# Side-chain changes in a minibinder against a Microbacterium ArsR family regulator

The starting design was a 65-residue minibinder that lay with its first and third helices against an ArsR family transcriptional regulator from Microbacterium. All structures and binding changes described here were computed, not measured.

Target: MRSAAERTGRVRLDDTFAASLPFSLMAALQNGADLEFRTLRRVLDCEGRSLSGAIGQLQRVGYVFARRVSFGEVPGTWISATPRGRVAFDDHLAALREIASDAPPSR

Starting design: SLSLAGIYHFIMDAVLEEKRKGERDPREIVRKVKERLREKFEKRGADPEVLSEALSFVPRFVRYL

Modelled complex:
């Protein structure tokens, strides 16, 4: 998807996804996934501090939703992508594919 | 596993990093990013054909970024 300001040929990349962990986190949340923090740590093979930072960054731009729940004795934080985040990530992936194809952006 | 989107992202991130470091020569950016990509793939034992294709994307990303 392209803005009027970018009609002249530049694909639009989202700086939010420039770092690897925010990118990988959004990839893990595709297809409506709703994942608990410890599950995300295992899937992404990352430190909890780094994961918390990436979640916070994505929350601040409205791309993920995090909710805290208690079930019995163990609390959990569950993370999912918002509709805005899913669209933003899909647009970012499309921009990467356009660059890799070495083809002019099309309508 | 190595997804195509993950490869594109790695290349994009590496190109931008070289530019932030101040490298302005596109040919040097290509050389440095290819070197990083080879190191990444060799450590993971990746398929040589997949590596060859990934290396071919690097000049394209340098031109666009």
């Amino acid at each position: 998807m392209r803005s009027a300001a970018e009609r002249t040929g530049r694909v639009r990349l989202d700086d939010t996804f420039a770092a690897s962990l925010p990118f990988s986190l959004m990839a893990a949340l595709q297809n409506g996934a709703d994942l608990e923090f410890r599950t995300l740590r295992r899937v992404l093979d990352c430190e909890g501090r780094s994961l918390s930072g990436a979640i916070g960054q994505l929350q601040r731009v409205g791309y993920v939703f995090a909710r805290r729940v208690s079930f019995g004795e163990v609390p959990g934080t569950w993370i999912s992508a918002t509709p805005r985040g899913r669209v933003a990530f899909d647009d970012h992936l499309a921009a990467l594919r356009e660059i890799a194809s070495d083809a002019p952006p099309s309508r | 596993s190595l997804s195509l989107a993950g490869i594109y992202h790695f290349i994009m991130d590496a190109v931008l990093e070289e530019k932030r470091k101040g490298e302005r020569d596109p040919r040097e950016i290509v050389r440095k990013v290819k070197e990083r990509l080879r190191e990444k793939f060799e450590k993971r034992g990746a398929d040589p054909e997949v590596l060859s294709e990934a290396l071919s994307f690097v000049p394209r990303f340098v031109r666009y970024l």

From binder helix 1, Tyr8 rested against the target's Leu96, Arg97 and Ala100, and Met12 against Leu13, His92 and Leu96. The binder's His9 hydrogen-bonded to the target backbone at Phe17 and Ala18 and also touched Ser20 and Phe23. From helix 3, Phe61 and Tyr64 met at the target's Ile99, Arg60 hydrogen-bonded to the backbone of its Ala100, and Arg63 formed a salt bridge with its Asp102.

## 1. F61D

The binder's Phe61 covered the target's Leu96, Ile99 and Ala100. Replacing it with aspartate brought a large predicted loss, and the starting design remained the running best. No reliable binding pose emerged, probably because a short, charged side chain is costly to bury against nonpolar residues.

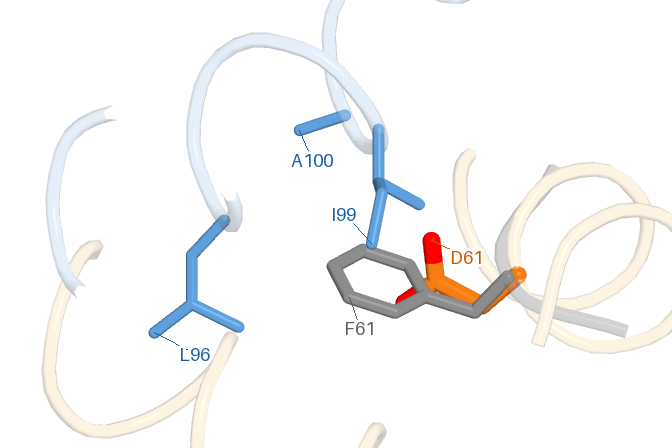
F61D laid onto the earlier pose, with the old side chain gray, the new one orange and target Leu96, Ile99 and Ala100 blue. These views use one predicted model apiece and draw its polar contacts as dashes; the description keeps to bonds found in a majority of the models.

## 2. Y8L

Tyr8, on binder helix 1, lay across the target's Leu96, Arg97 and Ala100. With leucine there, the modelled interaction got stronger, and this design became the running best. Leu8 kept the same partners, while the binder's His9 gained a hydrogen bond to target Ser20. The smaller side chain may have let the helix settle more comfortably.

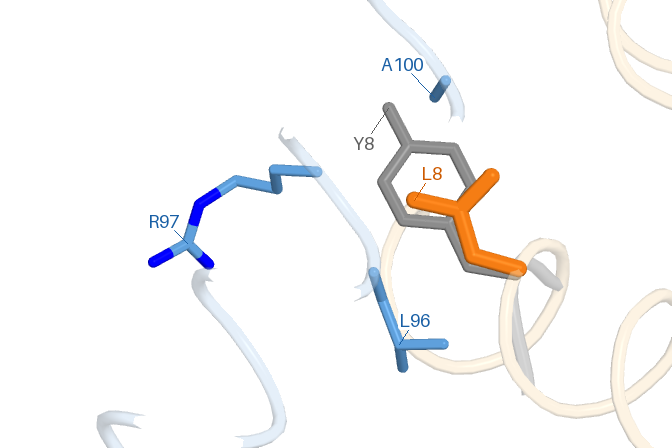
Y8L with target Leu96, Arg97 and Ala100.

## 3. A5M and Y64T

The binder's Ala5 only grazed target Phe23, Leu93 and Leu96, and its Tyr64 touched Gly9 and Ile99. The paired changes were predicted to be harmful and were dropped. Met5 reached Leu93 and Arg97, but Thr64 retained only Ile99. The binder's Leu8 also lost Arg97, and His9 its bond to Ser20. Either change could have been responsible.

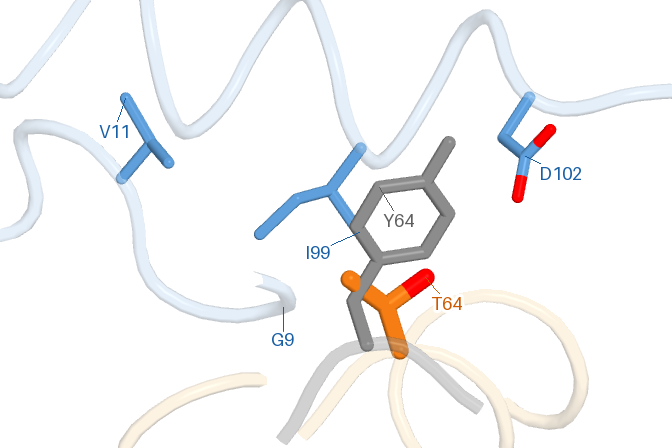
Y64T with target Gly9, Val11, Ile99 and Asp102.

## 4. F61S

Serine replaced the binder's Phe61, the ring over target Leu96, Ile99 and Ala100. The modelled interaction became far weaker, so phenylalanine stayed. The design could not be placed reliably. Since serine is neutral, the earlier loss with aspartate probably reflected the missing hydrophobic bulk and not charge alone.

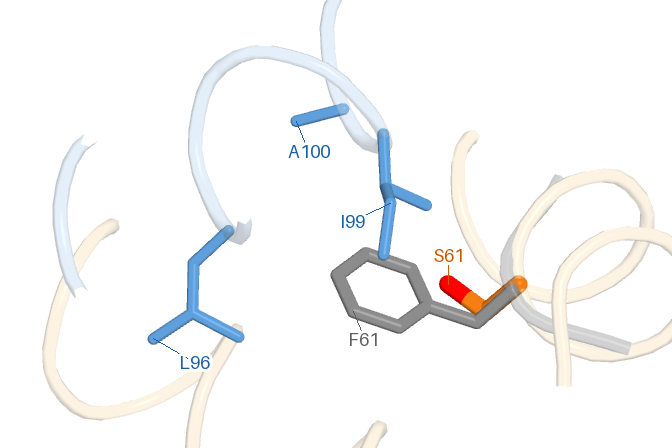
F61S laid onto the earlier pose, with target Leu96, Ile99 and Ala100.

## 5. M12H

In the running best, binder Met12 touched the target's Leu13, Ala18, His92 and Leu96. Histidine gave a predicted loss and was not kept. It reached only Leu96, and the binder's His9 lost touch with Ala18. A rigid, polar ring presumably followed this surface less well than flexible methionine.

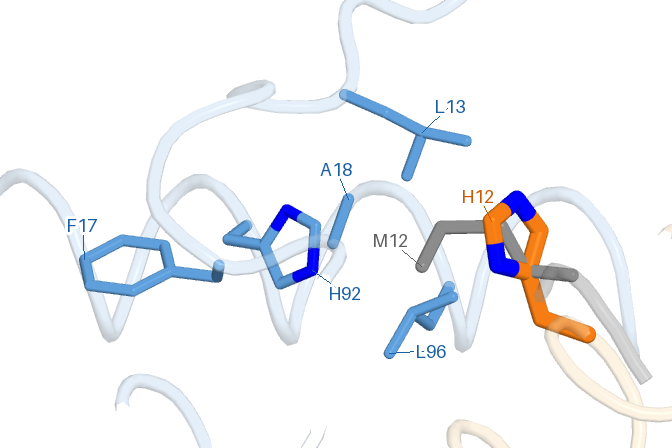
M12H with target Leu13, Phe17, Ala18, His92 and Leu96.

## 6. R63I

Arg63, on binder helix 3, by now only brushed the target's Asp102. Changing it to isoleucine weakened the modelled interaction, and arginine was retained. Ile63 found no lasting partner, and the binder's Arg60 no longer lay against Asp102. Even a loosely placed positive charge may have helped beside this acidic loop residue.

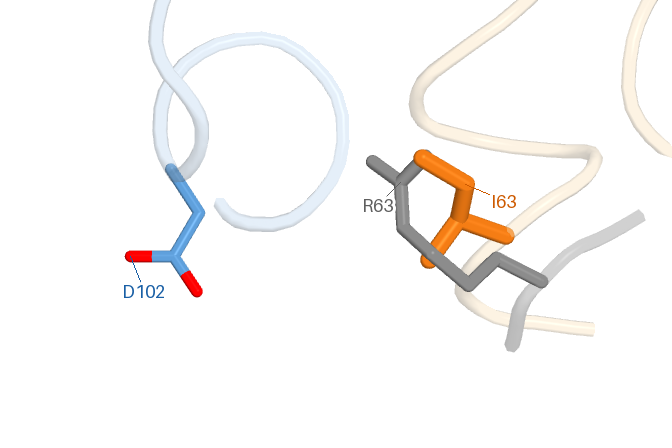
R63I with target Asp102.

## 7. F57W

Phe57, on binder helix 3, rested on the target's Ala100. Tryptophan was predicted to be helpful and joined Leu8 in the running best. Trp57 also rested on Ala100. In helix 1, Leu4 gained contact with target Arg97, while Leu8 lost Ala100 and His9 lost Ala18. The larger ring may have adjusted how the binder sat, but the contacts did not clearly explain the gain.

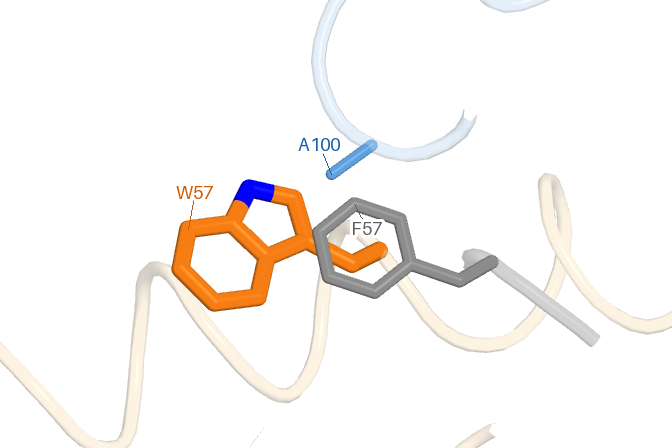
F57W with target Ala100.

## 8. L4E and A5I

Near the start of binder helix 1, Leu4 touched the target's Arg97 and Ala5 touched its Leu93. Together the changes produced a large predicted gain, and both entered the running best. Glu4 stayed against Arg97 and added a salt bridge, while Ile5 spanned Phe23, Phe89 and Leu93. Charge pairing and fuller hydrophobic packing were both plausible contributors, though this design could not separate them.

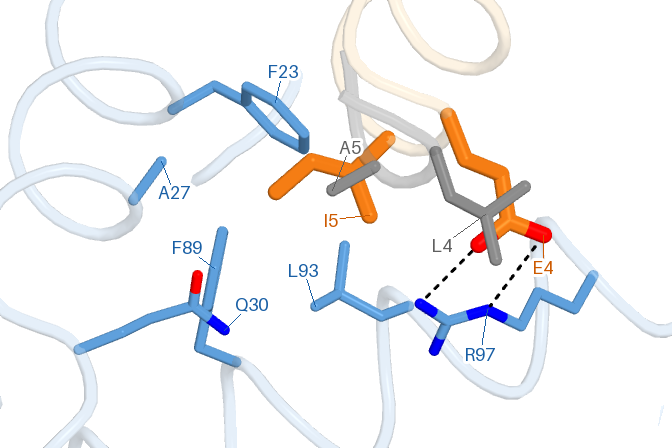
L4E and A5I with target Phe23, Phe89, Leu93 and Arg97.

## 9. L8A and R60W

The binder's Leu8 lay against target Leu96 and Arg97, while its Arg60 hydrogen-bonded to the Ala100 backbone and touched Asp102. The design with both changes was predicted to bind far more weakly and was discarded. It had no dependable pose. Alanine may have left a gap, or tryptophan may have been a poor substitute for arginine's long, charged reach.

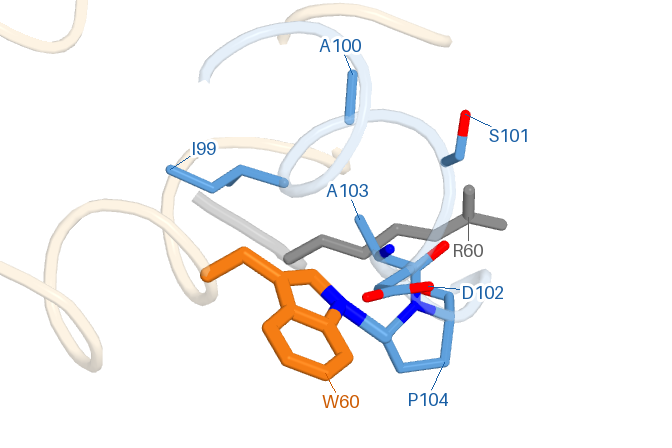
R60W with target Ile99, Ala100, Ser101 and Asp102.

## 10. I5L and F61L

Binder Ile5 contacted the target's Phe23, Phe89 and Leu93, and Phe61 its Leu96, Ile99 and Ala100. Leucine at both positions caused a large predicted loss, leaving the running best unchanged. No pose was reliable. Both sites had stayed hydrophobic, which suggested that shape or size mattered at one or both.

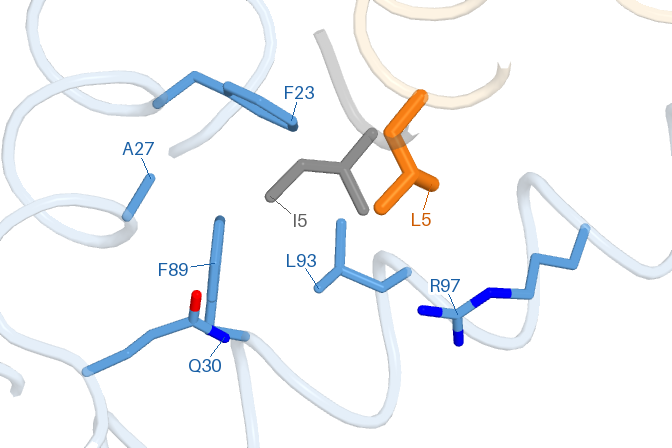
I5L with target Phe23, Phe89 and Leu93.

## 11. E4A

Alanine replaced the binder's Glu4, the salt-bridge partner of target Arg97. The modelled interaction got much weaker, and glutamate was kept. Ala4 made no steady contact, and Ile5 lost target Phe89. New contacts from the binder's His9, Met12 and Tyr64 to Ala18, Leu13 and the target's Arg10, respectively, did not compensate. This single change supported a role for Glu4 itself, probably in anchoring the start of the helix.

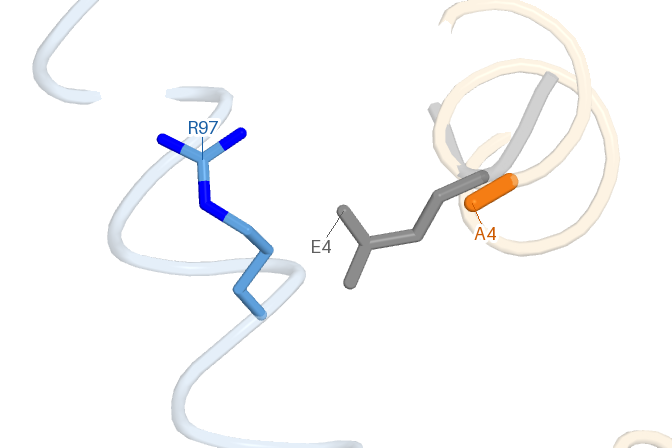
E4A with target Arg97.

## 12. M12E and R60M

The binder's Met12 touched target Leu96, and its Arg60 engaged Ala100 and Asp102. This pair was predicted to be very harmful and was set aside. Glu12 kept Leu96 and hydrogen-bonded to His92, while Met60 touched Asp102 and Ala103 without the bond to the Ala100 backbone. Binder Tyr64 and Leu65 gained contacts, but Ile5 lost Phe89 and His9 its bond to Ser20. Either the charge near Leu96 or the missing arginine could have been to blame.

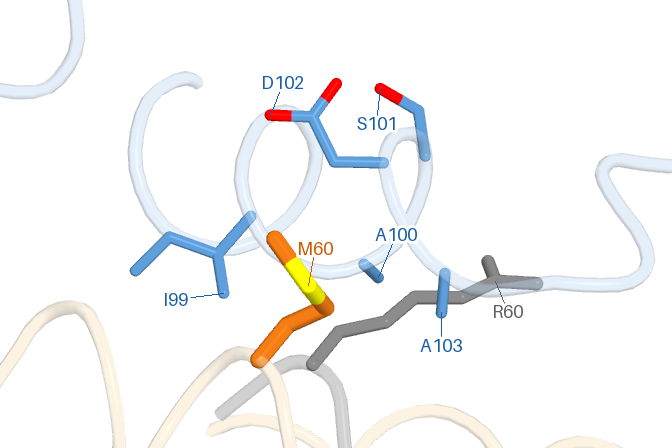
R60M with target Ala100, Asp102 and Ala103.

## 13. Y64F

Tyr64, near the binder's C terminus, leaned on the target's Ile99. Phenylalanine was predicted to be harmless but offered no gain, so the running best kept tyrosine. Phe64 preserved the Ile99 contact, suggesting that the hydroxyl contributed little.

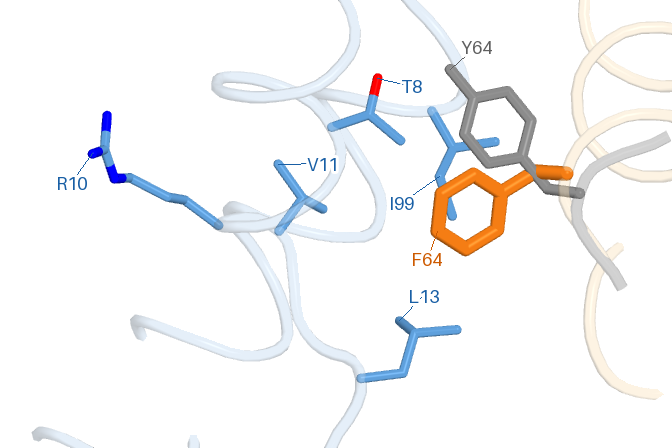
Y64F with target Arg10, Val11, Leu13 and Ile99.

## 14. L8I

The binder's Leu8, against target Leu96 and Arg97, was exchanged for its isomer isoleucine. A large predicted loss followed, and leucine stayed. The design had no trustworthy pose. Isoleucine branches closer to the backbone than leucine or tyrosine, which may have crowded a tight part of the interface.

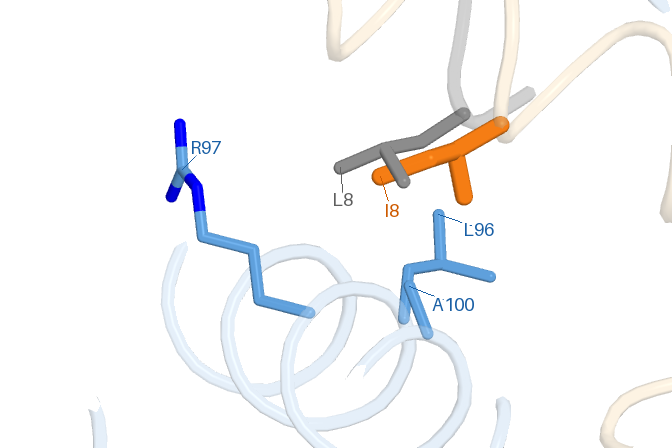
L8I with target Leu96, Arg97 and Ala100.

## 15. I5R and L8F

Binder Ile5 sat among the target's Phe23, Phe89 and Leu93, with Leu8 against Leu96 and Arg97. Changing both left the modelled interaction far weaker, and neither change was adopted. Arg5 kept Leu93, touched Ala27 and hydrogen-bonded to Gln30, but abandoned both phenylalanines. Phe8 added Ala100, while the binder's Met12 lost Leu96. The vacated hydrophobic patch was a likely cause, although the ring at position 8 may have shared the blame.

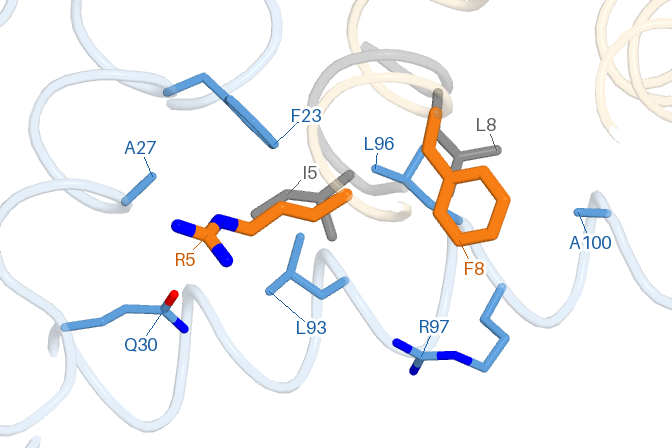
I5R and L8F with target Phe23, Ala27, Gln30, Leu93, Leu96, Arg97 and Ala100.

## 16. A54G

Ala54, on binder helix 3, had no lasting contact with the target. With glycine, predicted binding was essentially unchanged, and the running best stood. Gly54 likewise touched nothing consistently, although the binder's Leu8 lost target Arg97. The position probably lay too far from the interface to matter much.

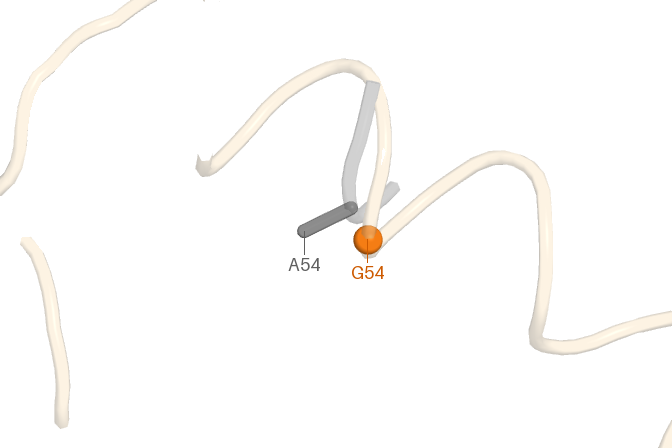
A54G, with no target residue close enough to be drawn.

## 17. L8A and L65Q

The binder's Leu8 met target Leu96 and Arg97, whereas its terminal Leu65 only skimmed Leu13. The combination gave a large predicted loss and was rejected. Again no reliable pose was found. Both designs containing L8A had behaved this way, pointing to lost bulk at position 8, though that change was never tested alone.

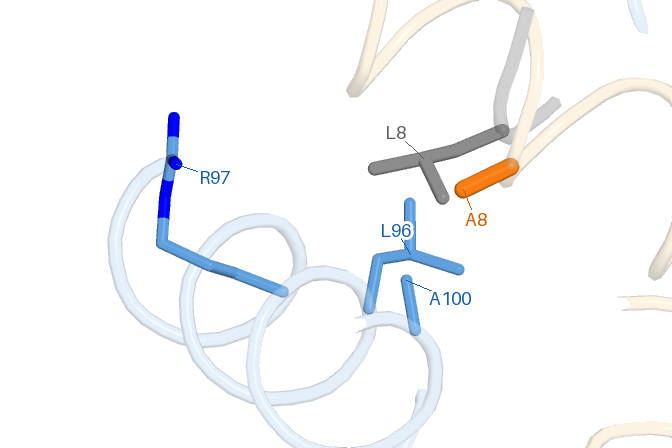
L8A with target Leu96, Arg97 and Ala100.

## The best design and what the target favored

Design 8 was the best overall, carrying L4E, A5I, Y8L and F57W. Its interface was modelled with confidence, and its predicted binding was far stronger than that of the starting design.

Final design: SLSEIGILHFIMDAVLEEKRKGERDPREIVRKVKERLREKFEKRGADPEVLSEALSWVPRFVRYL

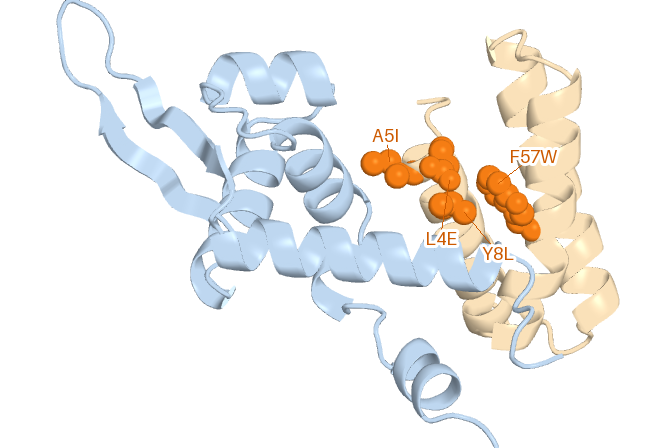
The whole final complex, with the target pale blue, the binder pale orange and side chains that differ from the start shown as orange spheres.

The predictions favored close hydrophobic packing along the target helix bearing Leu93, Leu96, Ile99 and Ala100, flanked by complementary charges. On binder helix 1, this meant glutamate at position 4 for target Arg97, isoleucine at 5 for Phe23, Phe89 and Leu93, and leucine at 8 and methionine at 12 for Leu96. His9, never varied, bonded to target Ser20. On helix 3, they favored tryptophan at 57 over Ala100, phenylalanine at 61 over Leu96, Ile99 and Ala100, and either tyrosine or phenylalanine at 64 beside Ile99. Arginine was preferred at 63, near target Asp102, and probably at 60, which was only altered alongside other changes.

The predictions argued against small polar or charged residues at binder position 61, isoleucine at 8, histidine at 12 and removal of the acid at 4. Less directly, they also disfavored alanine at 8 and trading hydrophobic packing at 5 or 12 for a new hydrogen bond.